Side-chain replacements in a minibinder designed against ThiS

The target is the thiamine biosynthesis protein ThiS from Pseudomonadota: MANVVCAQRLGDVGPLEPATYRGETVRDVLDAAAVDYPRLKNYVLDDQGRVRKHVAIFVGGSMQPRETVLDTVLGDADDLYIMQALSGG

The starting binder is a helical miniprotein of 67 residues: MSIVEKLAIYAKKRMKKLKKRIKKKGLHSDQFDVLVMIFNKAVKDPKASEKDYKNILKSLKAIEKMV

Co-folded model of the target and the binder:
């Protein structure tokens, strides 16, 4: 089980307070959260199911590469943080 | 002082420096804001480990490269 939290700018997309969802991987947890927050997957994923360039995801205290984060296995009590990536310009 | 305490002090110092750089450049960084929140949670958690702070420092380094 993992807590999903979105950064404040994403308040219309996903949970601003920790919300607990079941899932083995980040992908599974995102799928579960999308039932409650229908805009979440469209914000995070492109049409090909890849994490968008402007999205950053932390698993616990560790910022994860966009290319591999969806398949990251979550341990019990891991937190999943979703936010805008820092824009270079 | 313990290794955990040393890492926390070091992480806080680097976070302060990065905050100044972000502000000076007129940027906004949700990544930095979330990292600050994670750090503050760890400082209050007696179970926070050396691994937790090392992960925070790794994430801090990644954000520093973007700024």
């Amino acid at each position: 089980m993992a807590n999903v939290v979105c950064a404040q700018r994403l308040g219309d997309v996903g949970p601003l307070e920790p919300a607990t969802y079941r899932g083995e991987t980040v992908r599974d947890v995102l799928d579960a959260a999308a039932v409650d927050y229908p805009r979440l997957k469209n914000y995070v994923l492109d049409d090909q199911g890849r994490v968008r360039k402007h999205v950053a995801i932390f698993v616990g205290g560790s910022m994860q590469p966009r290319e591999t984060v969806l398949d990251t296995v979550l341990g019990d009590a891991d937190d999943l943080y979703i936010m805008q990536a820092l824009s270079g310009g | 002082m313990s290794i955990v305490e040393k890492l926390a002090i070091y992480a806080k110092k680097r976070m302060k420096k990065l905050k100044k750089r972000i502000k000076k450049k007129g940027l906004h960084s949700d990544q930095f804001d979330v990292l600050v929140m994670i750090f503050n949670k760890a400082v209050k958690d007696p179970k926070a480990s050396e691994k937790d702070y090392k992960n925070i420092l790794k994430s801090l380094k990644a954000i520093e490269k973007m700024v």

The site on ThiS comprises a hydrophobic strand surface (Phe58, Tyr81, Met83), the Gly60–Met63 loop and the tail around Leu86, with charges at Arg9 and Asp79. Binder helix 2 lies against the strands, and helix 3 meets the loop and tail. No binder here has been made or assayed; all structures and outcomes are computed. Each design alters the parent, meaning the best binder so far.

Asp30→Thr + Gln31→Phe + Ile38→Thr is expected to weaken the complex. In the parent, Asp30 rests on target Ala7 and Met83, Gln31 hydrogen-bonds to the backbone of target Leu86, and Ile38 covers target Phe58 and Tyr81. Phenylalanine cannot form that side-chain bond and threonine offers less nonpolar surface than isoleucine, but the design cannot be placed reliably, so the cause is uncertain.

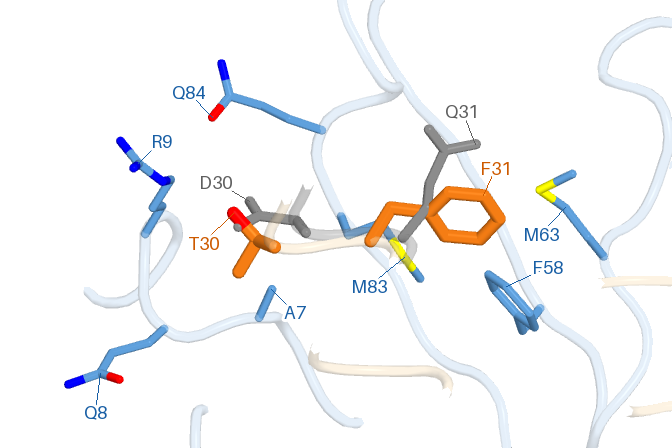
Gln31→Phe and Asp30→Thr overlaid on the parent's pose near target Arg9, Phe58 and Met83, with old side chains gray, new ones orange and target residues blue. Each close-up shows one of several predicted models, with close polar atoms joined by dashes; the text follows the consensus of the predictions, so the two can differ.

Carrying Ser29→Gln + Ile56→Gln, the binder is predicted to attach less firmly. Ser29 only grazes target Leu86, as Ile56 does target Gly61, and the new contacts are unresolved. A polar residue at 56 may unsettle the binder's own packing.

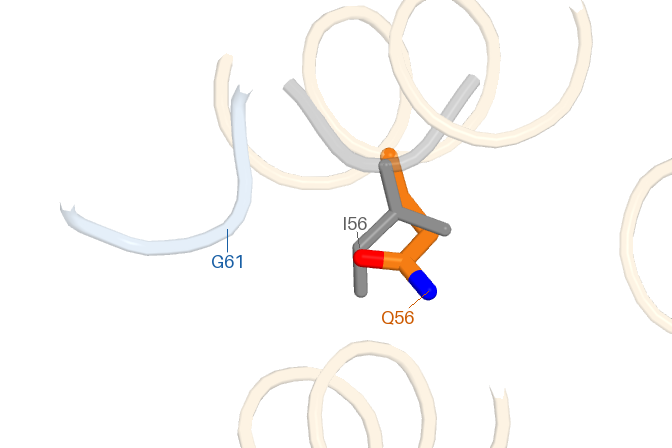
Ile56→Gln near target Gly61.

With Gln31→Pro + Phe32→Leu + Met66→Glu, modelled binding rises, and this design becomes the parent. Pro31 keeps a smaller footprint, on target Met83 and Leu86, and gives up the hydrogen bond to the Leu86 backbone. Glu66 now bonds to that backbone and reaches target Ser87, while Leu32 stays outside the interface. Binder Ile22 and His28 gain contacts with the tail, as Asp30, Ile38 and Asn55 lose some elsewhere. A better hold on the tail plausibly outweighs the losses, though no single replacement can be credited.

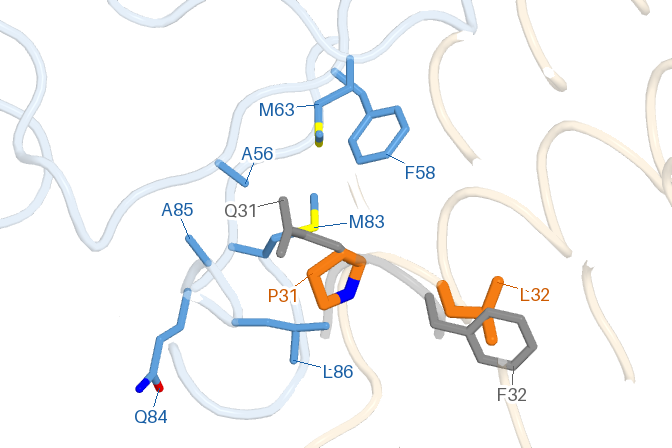
Gln31→Pro and Phe32→Leu with target Phe58, Met83 and Leu86.

Ile22→Val + Leu35→Tyr + Ile38→Leu + Glu66→Asp greatly weakens predicted binding and leaves no dependable pose. Valine and aspartate shorten side chains that hold target Leu86, and tyrosine may crowd target Phe58 where Leu35 fits.

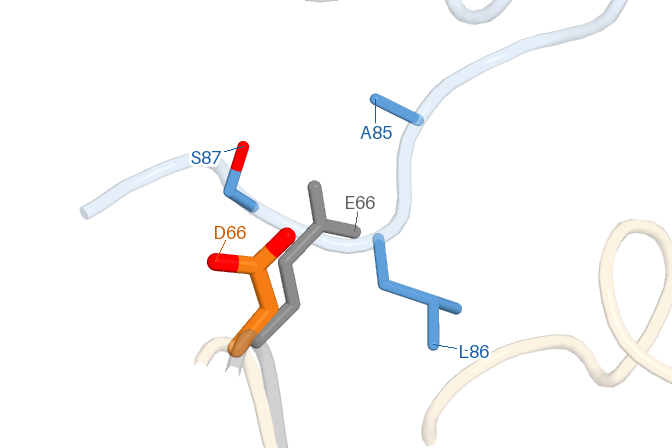
Glu66→Asp overlaid on the parent's pose near target Ala85, Leu86 and Ser87.

Ile38→Ala + Ser49→Thr + Ala62→Gln + Ile63→Leu is expected to strengthen the complex, and the set is carried forward. Gln62 lies against target Met63, which alanine scarcely reaches, and Leu63 preserves contact with the same methionine. Ala38 withdraws from target Phe58, while Asp30, Pro31 and Leu35 gain target Met83, Phe58 and Gly61, respectively. Less bulk at 38 may let helix 2 settle closer. Thr49 is off the interface, and Glu66 loses its hydrogen bond to the tail.

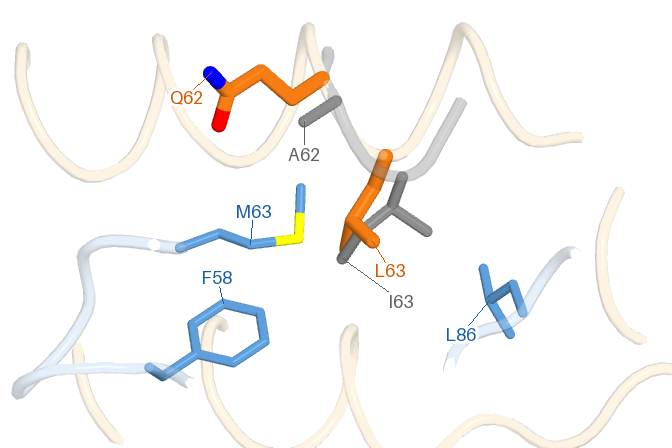
Ile63→Leu and Ala62→Gln with target Phe58, Met63 and Leu86.

Carrying His28→Gln + Asp30→Ile + Leu63→Val, the binder is predicted to attach far less firmly. The parent's His28 hydrogen-bonds to the backbone of target Gln84 and Ala85, and its Asp30 forms a salt bridge with target Arg9. Isoleucine removes that charge and glutamine may miss those bonds, although the new arrangement is uncertain.

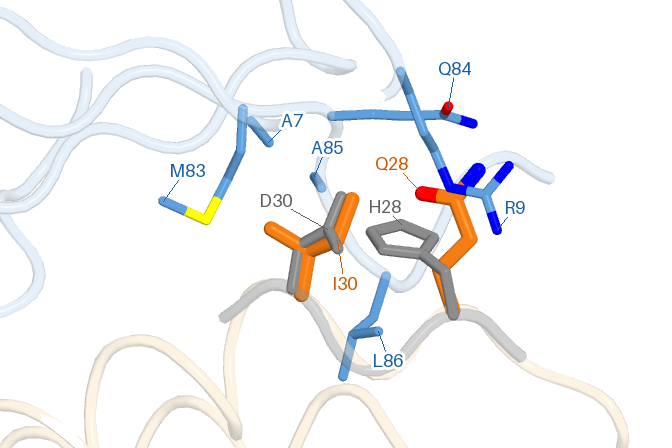
His28→Gln and Asp30→Ile overlaid on the parent's pose near target Arg9, Gln84 and Ala85.

With Leu35→Gln + Gln62→Lys + Leu63→His + Val67→Ile, modelled binding drops sharply and no clear placement emerges. The parent's Leu35 covers target Phe58, and Gln62 and Leu63 meet target Met63. Exchanging both leucines for polar residues probably leaves this greasy surface poorly matched.

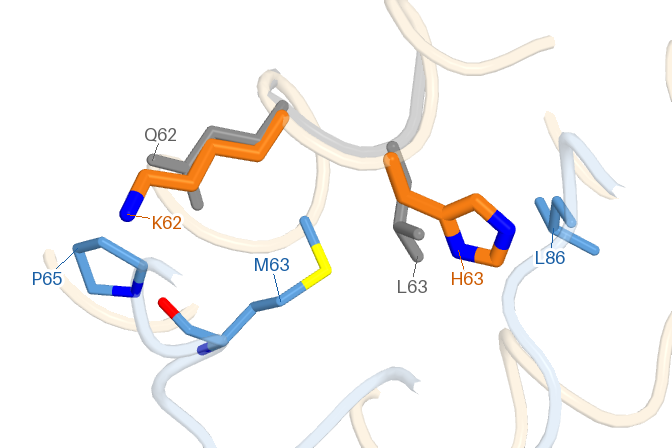
Leu63→His and Gln62→Lys overlaid on the parent's pose near target Met63, Pro65 and Leu86.

Ala38→Val + Asp45→Asn + Tyr53→Phe + Leu63→Ile weakens predicted binding. Val38 makes fuller contact with target Gly61, Ile63 stays on target Met63, and Glu66 regains its hydrogen bond. However, the recently gained contacts of Asp30, Pro31 and Leu35 disappear, consistent with a larger residue at 38 propping helix 2 away. Binder positions 45 and 53 remain off the interface.

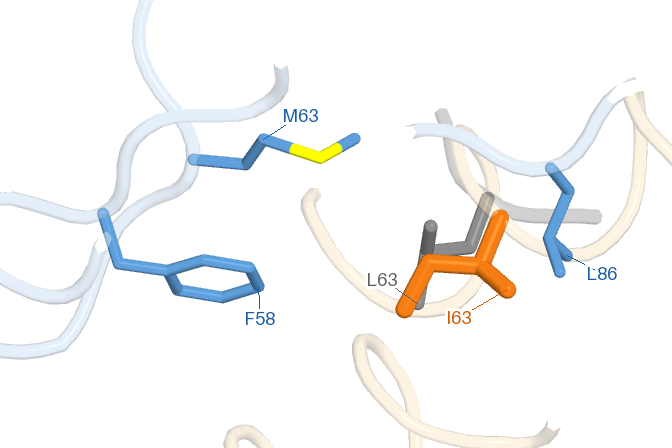
Leu63→Ile with target Phe58, Met63 and Leu86.

Tyr10→Glu + Asn55→Asp is expected to strengthen the complex, giving a new parent. Before and after, binder position 10 has no stable target contact and 55 merely brushes target Gly61, so the contacts do not explain the gain.

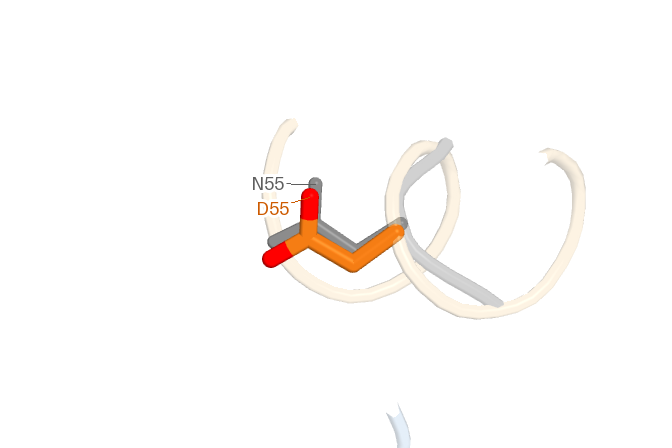
Asn55→Asp, with no target residue near enough to draw.

Carrying Met1→Pro + Val4→Lys + Tyr53→Phe, the binder is predicted to attach less firmly. None of these residues, old or new, steadily touches ThiS, so the effect may arise within the binder's fold.

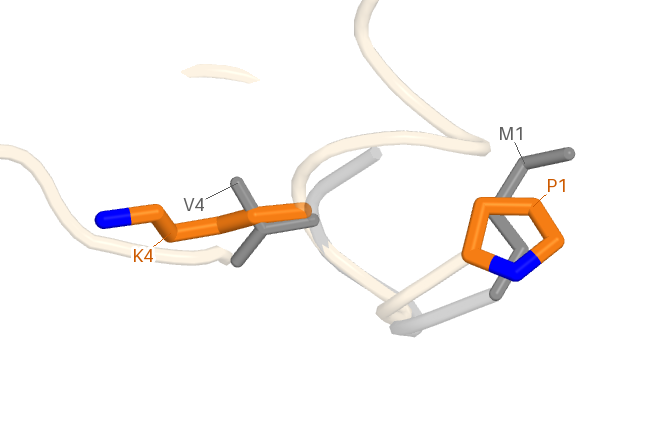
Met1→Pro and Val4→Lys, with no target residue in view.

With Met1→Pro + Phe39→Leu, modelled binding drops. Both positions lie outside the interface, and the contacts offer no explanation. Pro1 is shared with the previous design, but neither design isolates it.

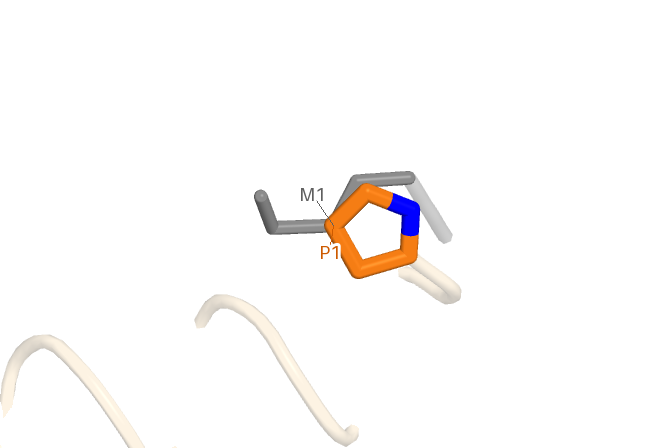
Met1→Pro, with no target residue nearby.

His28→Asp + Ile56→Thr + Leu63→Val greatly weakens predicted binding, with no trustworthy pose. Aspartate lacks the ring that rests on target Arg9, Gln84 and Leu86, and its carboxylate cannot donate hydrogen bonds. Valine may also fall short of target Leu86, which Leu63 reaches in this parent.

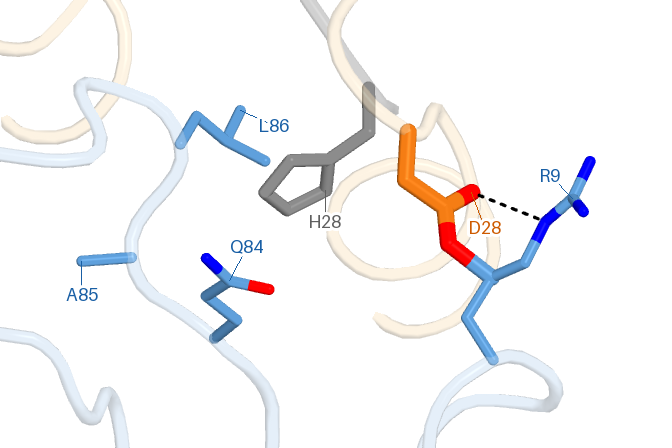
His28→Asp with target Arg9, Gln84, Ala85 and Leu86.

Ile22→Leu + Pro31→Phe + Gln62→Met is expected to weaken the complex severely. Phe31 touches target Phe58, Met83 and Leu86 just as proline does, and Met62 stays on target Met63. Yet Leu22 loses target Leu86, and His28 loses target Arg9 and Gln84, including the Gln84 backbone bond. A new contact between Asp55 and target Ser62 does not compensate. Bulk at 31 may displace the neighbouring binder loop even while the position keeps its own partners.

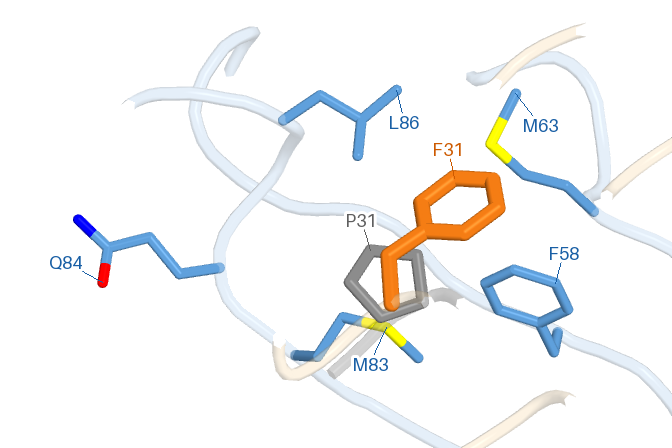
Pro31→Phe with target Phe58, Met83 and Leu86.

Carrying Ile22→Met + Pro31→Trp + Leu35→Trp, the binder is predicted to attach far less firmly. Pro31 and Leu35 both sit against target Phe58, where a pair of indole rings probably cannot fit, though the new contacts are undetermined.

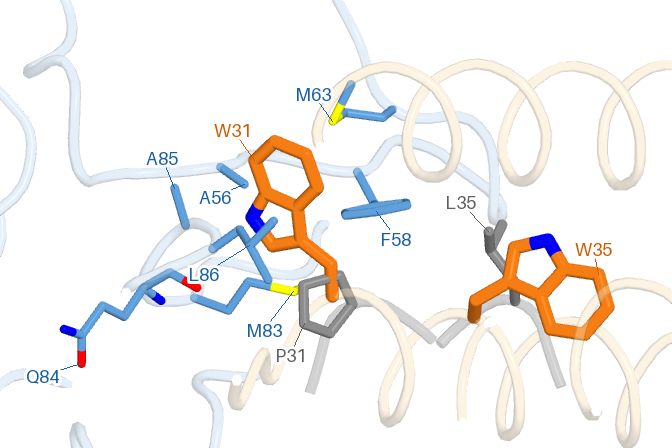
Pro31→Trp and Leu35→Trp with target Phe58, Met63 and Met83.

With Asp30→Glu + Asp55→Ser + Ser59→Met + Glu66→Thr, modelled binding drops steeply and the placement becomes uncertain. Ser59 hydrogen-bonds to the backbone of target Gly61 and Met63, a close approach that the larger, nonpolar methionine seems unlikely to allow. Glu30 keeps the charge facing target Arg9, but its extra length may misalign the pair.

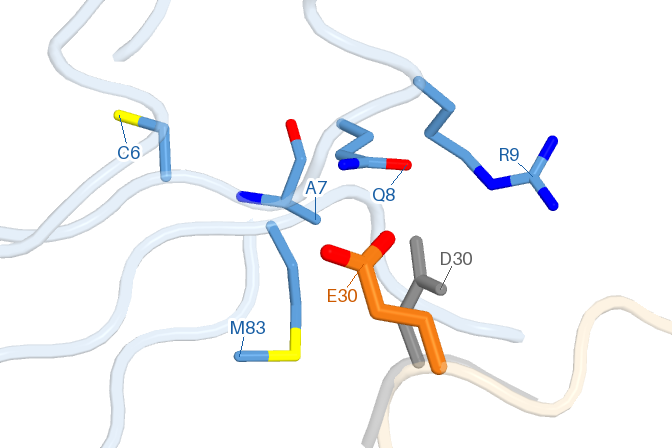
Asp30→Glu overlaid on the parent's pose near target Ala7, Arg9 and Met83.

Asp30→Trp + Pro31→Phe + Gln62→Phe greatly weakens predicted binding and yields no reliable complex. Tryptophan cannot keep the salt bridge to target Arg9, and adjacent aromatic rings probably overfill the space beside target Met83.

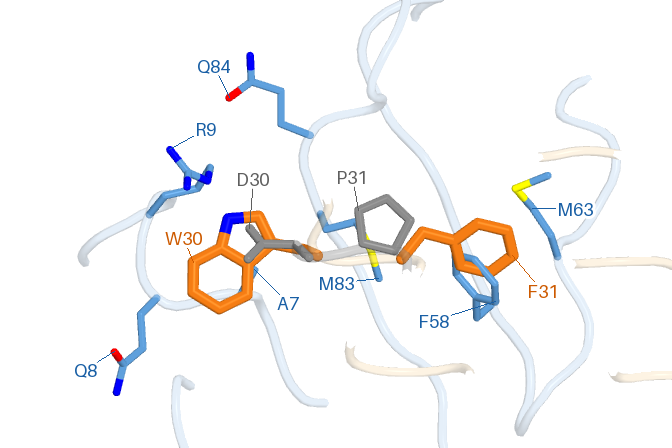
Asp30→Trp and Pro31→Phe overlaid on the parent's pose near target Arg9, Phe58 and Met83.

Val4→Lys + Lys6→Arg + Lys19→Asp + Met37→Leu is expected to strengthen the complex, and this design becomes the parent. Only Leu37 touches the target, lying on Tyr81 as methionine does. The less flexible leucine may suit that ring better, but the contacts are unchanged and the helix 1 replacements could also contribute.

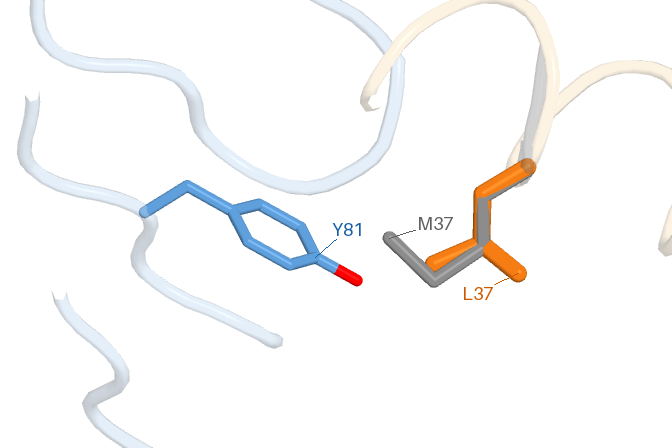
Met37→Leu with target Tyr81.

Carrying His28→Val + Ser59→Arg, the binder is predicted to attach far less firmly, in no well-defined position. Both original residues hydrogen-bond to the target backbone. Valine's side chain cannot do so, and arginine is probably too long for serine's place beside target Gly61.

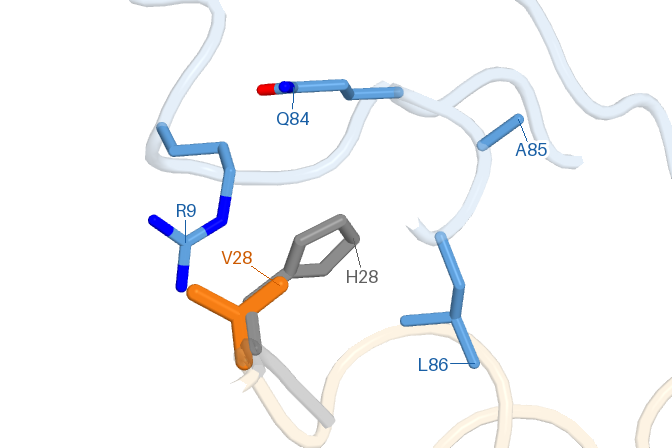
His28→Val overlaid on the parent's pose near target Arg9, Gln84 and Ala85.

With Leu27→Glu + His28→Asp + Val34→Gln, modelled binding drops sharply. The new contacts are unresolved, but likely costs are the loss of the histidine's hold on the tail and a polar amide where Val34 nestles among target Phe58, Tyr81 and Met83.

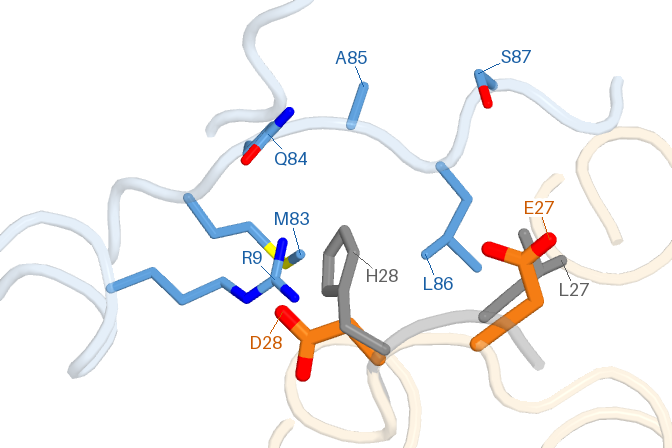
His28→Asp and Leu27→Glu with target Arg9, Gln84 and Leu86.

The best design overall is the one that introduces Val4→Lys + Lys6→Arg + Lys19→Asp + Met37→Leu, and it is predicted to bind far better than the start: MSIKERLAIEAKKRMKKLDKRIKKKGLHSDPLDVLVLAFNKAVKDPKATEKDYKDILKSLKQLEKEV

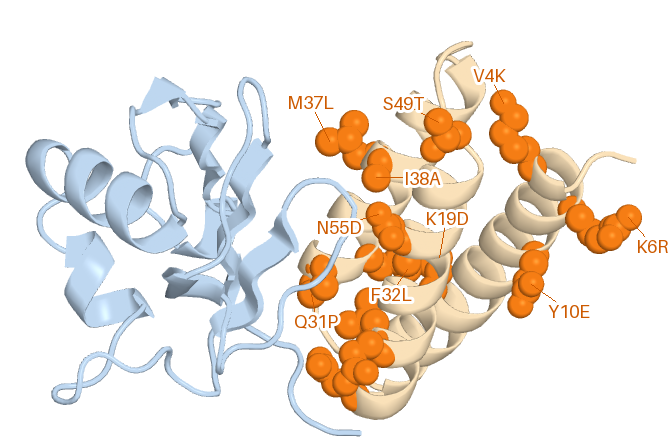
The final complex, with the target pale blue, the binder pale orange and side chains that differ from the start as orange spheres.

The predictions favor a binder that covers the ThiS strands with compact nonpolar side chains: Pro31, Val34, Leu35 and Leu37 over target Phe58, Tyr81 and Met83, with a small alanine at 38. They also favor aliphatic Ile22 and Leu63 against target Leu86, and the reach of Gln62 to target Met63. Polar anchors surround this patch. Binder His28 bonds to the backbone of the target's tail and Ser59 to that of its loop, while acidic Asp30 pairs with target Arg9 and basic Lys41 with target Asp79.

The predictions disfavor aromatic bulk at binder positions 31 and 35, polar residues at 34, 35 and 63, and every tested replacement of His28, Asp30 or Ser59. Because all replacements come in groups, these preferences are inferred from combinations rather than established for single residues.